# A minibinder against a Cyanophyceae lysozyme

The binder covered a mostly helical surface of a lysozyme from Cyanophyceae, where leucine, phenylalanine and tryptophan side chains lay among acidic and basic patches. All structures and binding outcomes described here were computed, and none was measured.

Target sequence: MGYGHTGTVKSGMKITEAQAEQRLKRELKKFEIAVENALKTSVNDNQFSALVSFTFNLGSDNLRRSTLLQLLNNGKTQQAADEFLKWNQAGRQVLKGLTFRRQAERALFLGEDWRPFRDDNG

Starting binder, 64 residues: MSEEELEILDKVMERYADEYLEHEEEIKKRQPRRRSVKGLIEMFKSDPELRRSFAKAFLARMNA

A model of the two together, with the target as the first chain:
């Protein structure tokens, strides 16, 4: 364990920047591996990024059980892309922020420009 | 969930994205079999709301 953890208390601040950075690297690698282990077909780098983003948010169990993954592994790539949009709820409420994130992930998965989903039409 | 912890994670994720993009070629040479996640990193970098969404999920797991 690293020296200096005596200054880290659990009463109000749980992590340091160094701890957060180390954990982020481990989490990203963990989810990259989880996506690789779940895939039974080839994907391009954009599709891989979108799947890692999805899995980072929802966890490996949800990826493994998703219709998204089942469709992708059966070569139904366009149908798999649309499945991202279904994962937009917290509890039983559709959240606009999750919908935006799923839309961006779907666009990335398809190699499309994901930025148009931010509407700043003034 | 602590707002202070979210701010720390947000800062860390933005810095990670900057470092990844700055060192992309070195990373590819060092780990040629590791798939690129550049698209994910660009989302971290480019959109504070998306980055915050990642930070919230990350924090929830750290506090579990």
């Amino acid at each position: 364990m690293g020296y200096g953890h005596t200054g880290t208390v659990k009463s109000g601040m749980k992590i340091t920047e160094a701890q957060a950075e180390q954990r982020l690297k481990r989490e990203l690698k963990k989810f990259e591996i989880a996506v690789e282990n779940a895939l039974k077909t080839s994907v391009n780098d954009n599709q891989f990024s979108a799947l890692v983003s999805f899995t980072f948010n929802l966890g490996s169990d949800n990826l493994r059980r998703s219709t998204l993954l089942q469709l992708l592994n059966n070569g139904k790539t366009q149908q798999a892309a649309d499945e991202f949009l279904k994962w937009n709820q917290a509890g039983r409420q559709v959240l606009k922020g999750l919908t935006f994130r799923r839309q961006a992930e779907r666009a990335l998965f398809l190699g499309e420009d994901w930025r148009p989903f931010r509407d700043d039409n003034g | 969930m602590s707002e202070e912890e979210l701010e720390i994670l947000d800062k860390v994720m933005e810095r990670y994205a900057d470092e990844y993009l700055e060192h992309e070629e070195e990373i590819k040479k060092r780990q040629p079999r590791r798939r690129s996640v550049k698209g994910l990193i660009e989302m971290f970098k480019s959109d504070p709301e998306l980055r915050r969404s990642f930070a919230k999920a990350f924090l929830a797991r750290m506090n579990a």

The binder's first helix lay along the target from I15 to L28. A loop and the second helix reached target F48, S49 and W114, while the third helix crossed target F56 and R101. Each variant was made from the incumbent, the best design so far, and compared with it. Substitutions always refer to the binder.

1. K11R replaced a first-helix lysine that lay against target E17 and formed a salt bridge with it. By the model, binding was about as likely as before, and the starting design remained the incumbent. Arginine kept the salt bridge, suggesting that either positive side chain suited this spot.

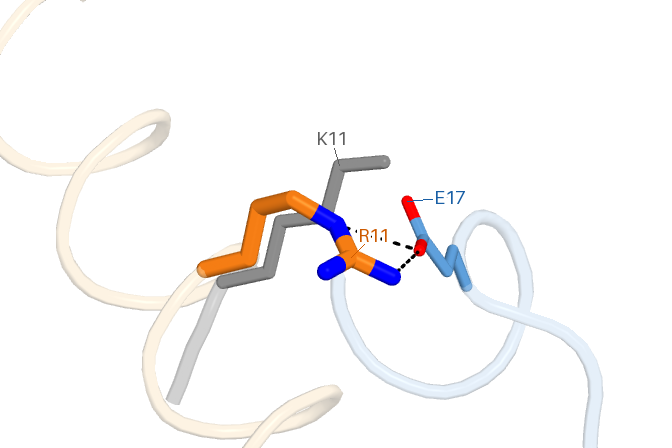
K11R beside target E17, with the old side chain in gray, the new one in orange and target residues in blue. Throughout, dashed lines are the polar contacts of just the one model drawn; the text follows the consensus of the predictions, so the two can differ.

2. Y16F+E42K changed a first-helix tyrosine resting on target L24, K25 and L28, and a second-helix glutamate that grazed target W114. The model found no real difference, and neither was kept. Phenylalanine met the same residues, so the hydroxyl seemed dispensable, while lysine stayed at the margin.

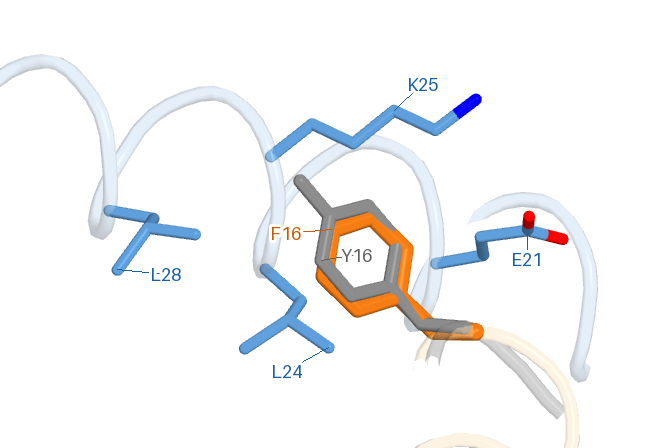
Y16F with target E21, L24, K25 and L28.

3. A57D replaced a third-helix alanine that only just reached target F56 and N57. This variant was more likely to bind, by the model, and became the incumbent. Aspartate settled against both residues, hydrogen-bonded to N57 and formed a salt bridge with target R101. These polar contacts probably outweighed losses elsewhere, including the bridge from binder R61 to target E27.

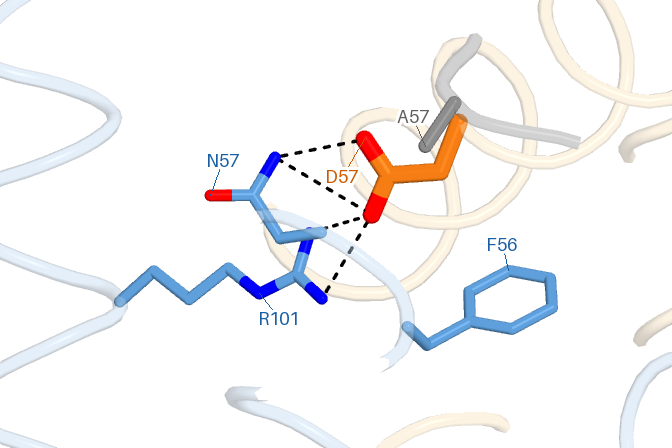
A57D with target F56, N57 and R101.

4. S36W+S53Y exchanged a loop serine touching target D45 and a third-helix serine hydrogen-bonded to target R101. The model rated the pair far less likely to bind, and it was discarded. Tryptophan left D45 and merely brushed target F48, while tyrosine traded the hydrogen bond for contact with target G97 and F100. Either ring may have been too bulky, but their effects were not separated.

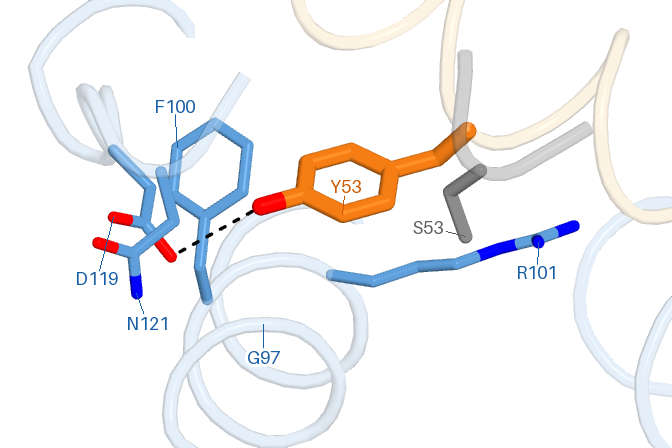
S53Y with target G97, F100, R101, D119 and N121.

5. R34K+L40V altered a loop arginine that bridged to target E32 near the like-charged K29, and a second-helix leucine against target V52 and S53. The modelled likelihood of binding held steady, and the incumbent stayed. Lysine made no lasting contact, while valine touched target S49 and S53 and kept the backbone hydrogen bond to S49. Relief of charge repulsion may have offset the lost bridge.

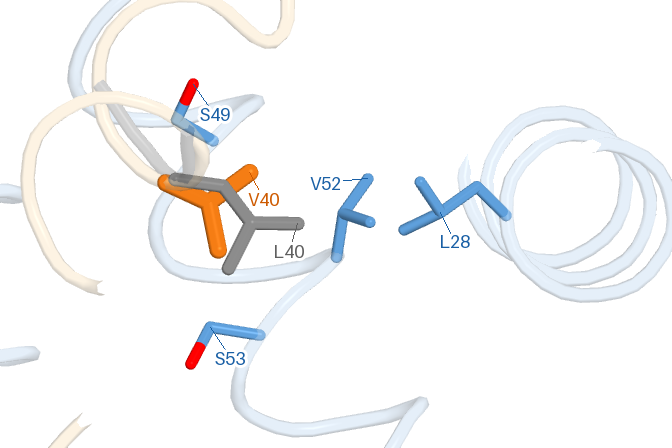
L40V with target L28, S49, V52 and S53.

6. V37I+A64Q changed a loop valine lying against target E32 and F48, and the terminal alanine, which had no stable target contact. Binding became more likely in the model, and both were carried forward. Isoleucine retained those neighbours and added a backbone hydrogen bond to target S49, while glutamine stayed off the interface. A better-seated loop was a plausible cause, although neither substitution was tested alone.

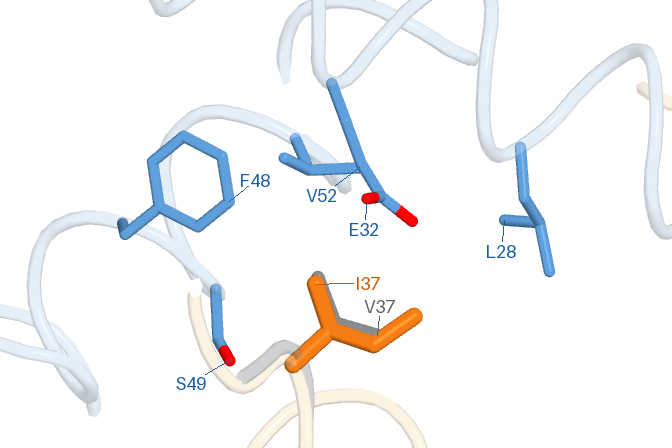
V37I with target L28, E32, F48, S49 and V52.

7. E42I replaced the glutamate at the edge of target W114. The variant was neither more nor less likely to bind, by the model, and was set aside. Isoleucine only skimmed target W114 and R115, probably too lightly to bury much nonpolar surface.

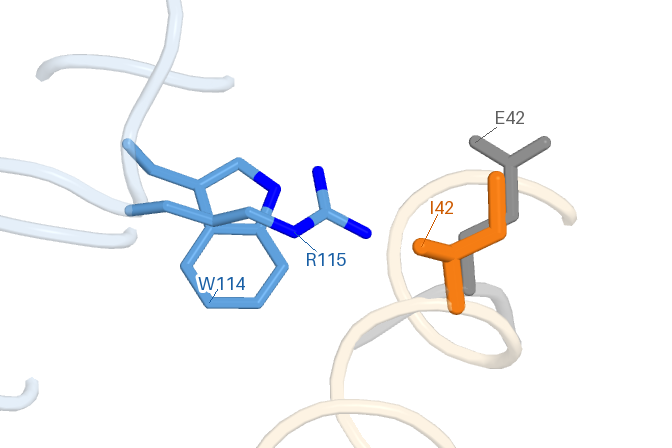
E42I with target W114 and R115.

8. R15H+D57E changed a first-helix arginine bridged to target E17, and the aspartate engaging target F56, N57 and R101. The model judged this less likely to bind, so the incumbent stood. Histidine lost the bridge and scarcely reached target E21. Glutamate kept aspartate's contacts, but binder F58 came away from target F56. Either the lost charge pair or the longer acid could have been responsible.

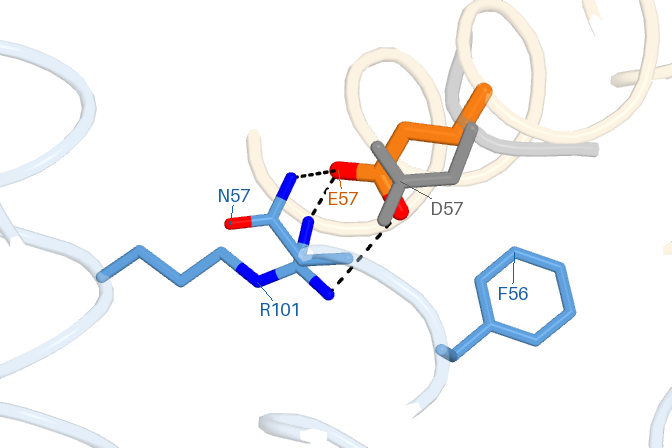
D57E with target F56, N57 and R101.

9. S46E+F58I replaced a second-helix serine that touched target W114 and hydrogen-bonded to R115, and a third-helix phenylalanine against target R23, L24 and F56. By the model, the result was more likely to bind, and it became the incumbent. Glutamate formed a salt bridge with R115, isoleucine kept L24 and F56, and the binder's first helix gained contacts. Charge pairing and a more compact side chain may both have helped.

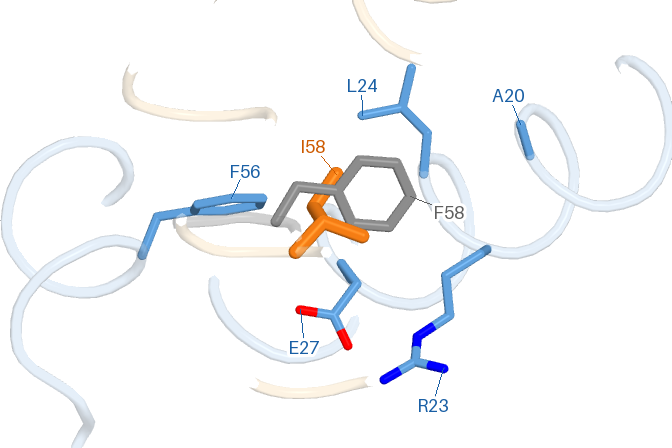
F58I with target A20, R23, L24, E27 and F56.

10. F44M exchanged a second-helix phenylalanine resting on target L28. Predicted binding was about as likely, and phenylalanine was retained. Methionine made only glancing contact with target L24, suggesting that the ring's contact with L28 was not essential.

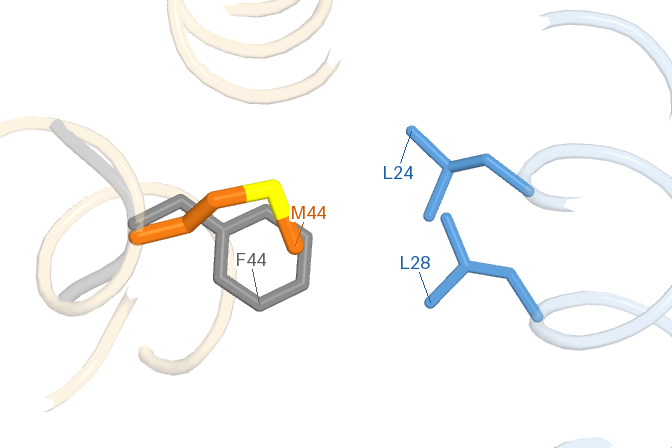
F44M with target L24 and L28.

11. V12A+S53Q altered a first-helix valine against target E17, A20 and E21, and the serine bonded to target R101. The model put the variant level with the incumbent, which stayed. Alanine lost E17, as did binder K11, while glutamine kept the R101 bond and added one to the backbone of target G97. Gains and losses may have cancelled.

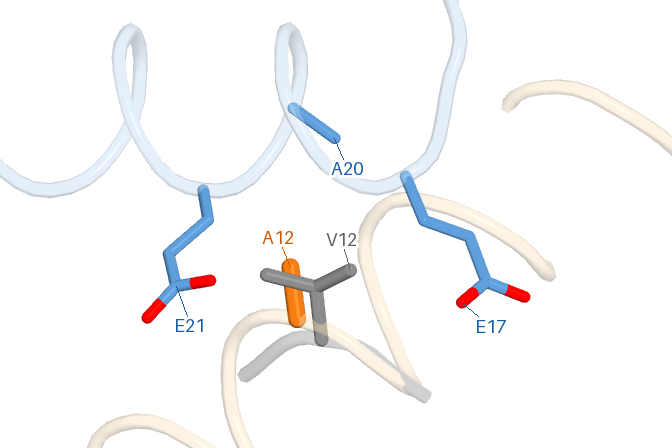
V12A with target E17, A20 and E21.

12. L40M replaced the leucine that touched target V52 and S53 and bonded through its backbone to S49. The computed chance of binding was essentially unchanged, and leucine stayed. Methionine also reached target L28 and F56, but the backbone bond disappeared and binder F44 lost L28. The result looked like a redistribution of contacts.

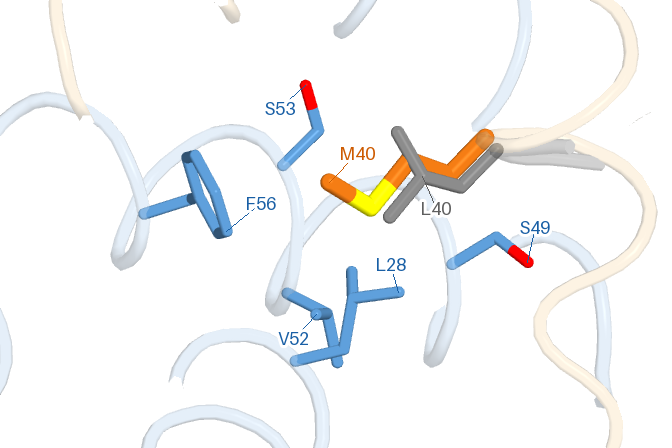
L40M with target L28, S49, V52, S53 and F56.

13. Q31L+I58L changed a loop glutamine with no lasting target contact, and the isoleucine against target L24 and F56. Binding was less likely, by the model, and both were dropped. Binder L31 remained uninvolved, while L58 added target R23 and E27. However, binder I37 and L40 lost their backbone bonds to target S49, so the extra packing may have come with poorer seating elsewhere.

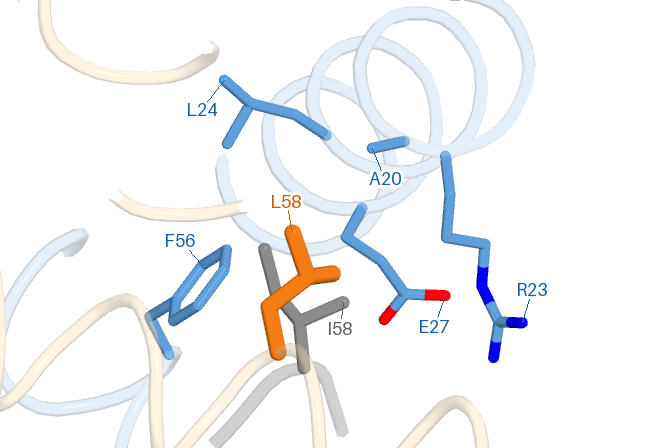
I58L with target A20, R23, L24, E27 and F56.

14. E42W replaced a glutamate that by now formed a salt bridge with target R115. The model saw about the same likelihood of binding, and the incumbent remained. Tryptophan gave up the bridge and only grazed target W114. As with lysine and isoleucine, the position appeared too peripheral to matter much.

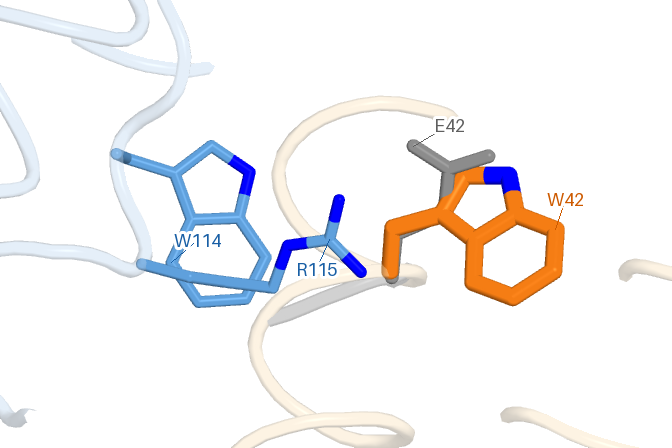
E42W with target W114 and R115.

15. E5D+R61Q changed a first-helix glutamate against target I15, and a third-helix arginine that bridged to target E27, touched F31 and bonded to the F56 backbone. The pair was less likely to bind in the model and was not kept. Aspartate added a bond to the I15 backbone. Glutamine still touched E27 and bonded through its backbone to target R23, but lost arginine's other interactions, a plausible though unisolated cause.

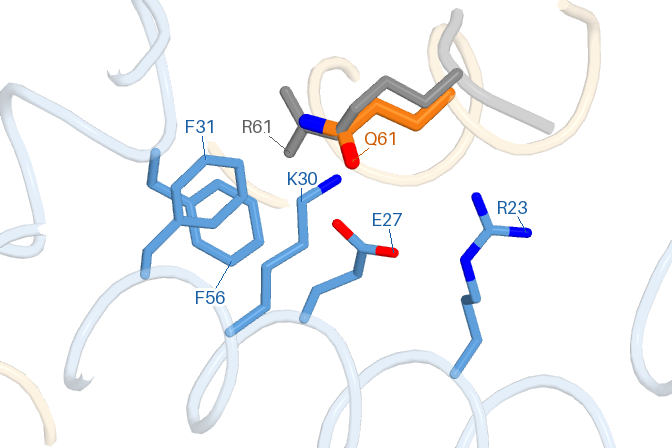
R61Q with target R23, E27, K30, F31 and F56.

16. L9Q+R34H replaced a first-helix leucine on target A20 and the arginine bridged to target E32. The modelled likelihood of binding fell, leaving the incumbent in place. Glutamine bonded to the A20 backbone, histidine had no stable partner, and binder I37 and L40 lost their bonds to target S49. Losing the E32 bridge had been tolerated in variant 5, so that alone seemed an insufficient explanation.

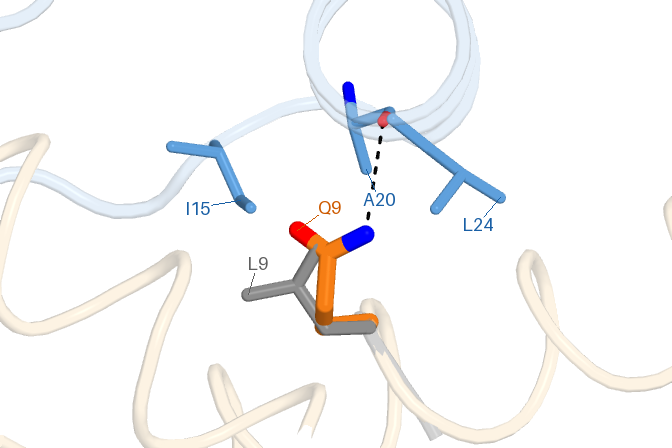
L9Q with target I15, A20 and L24.

17. M43V shortened a second-helix methionine lying against target A104, L108 and W114. By the model, the variant was about equally likely to bind, and it was not adopted. Valine kept only W114, suggesting that the longer reach contributed little. Binder I37 also lost its bond to target S49 without evident cost.

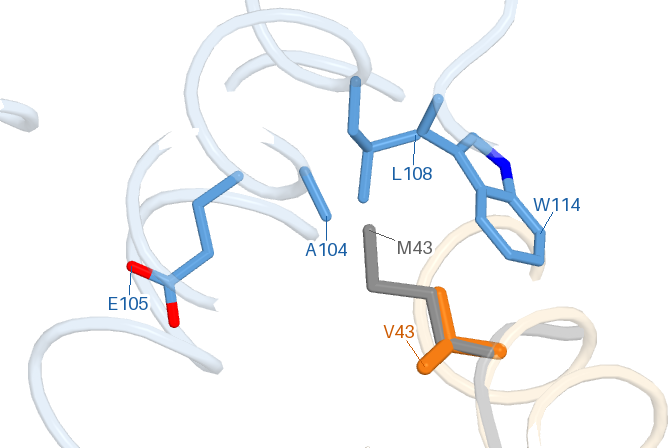
M43V with target A104, E105, L108 and W114.

18. I58R+R61W changed the isoleucine against target L24 and F56, and the arginine engaging target E27, F31 and F56. The model made binding far less likely, and the pair was rejected. Binder R58 took over the E27 bridge and the F56 backbone bond but left L24, while tryptophan touched only E27. Relocating the charge apparently could not compensate for the lost packing.

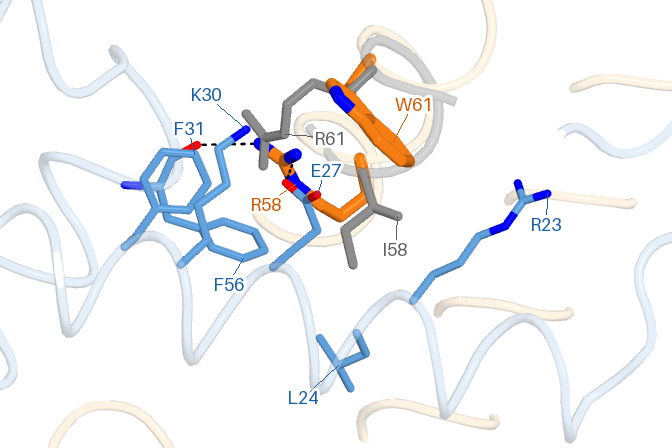
I58R+R61W with target R23, L24, E27, K30, F31 and F56.

The best design overall was variant 9, carrying V37I+S46E+A57D+F58I+A64Q. By the model, it was far more likely to bind than the start, and its interface was predicted with confidence.

Final binder: MSEEELEILDKVMERYADEYLEHEEEIKKRQPRRRSIKGLIEMFKEDPELRRSFAKDILARMNQ

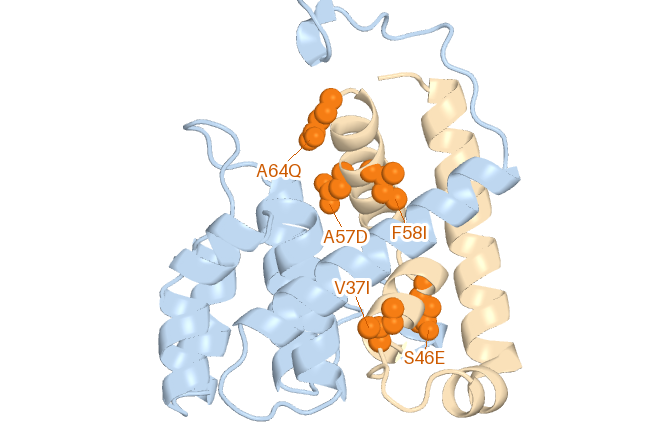
The final complex, with the target in pale blue, the binder in pale orange and side chains that differ from the start as orange spheres.

The predictions favored a nonpolar centre with matched charges around it. Binder Y16, I37, L40, F54 and I58 covered target L24, L28, F48, V52 and F56. Aspartate at binder position 57, facing target N57 and R101, was the only gain isolated by a single substitution. The favored design also paired binder R15 with target E17 and E21, binder E46 with target R115, and binder R61 with target E27, while the backbone around binder positions 37 to 40 bonded to target S49.

Binder position 42 accepted varied chemistry, and positions 40, 43 and 44 accepted other nonpolar side chains. The predictions argued against large aromatics at 36 and 53 together, and against variants that removed arginine at 15 or 61, made position 9 polar, or replaced I58 with leucine or arginine. Each of those cautions came from paired substitutions, so the cost of any one alone remained uncertain.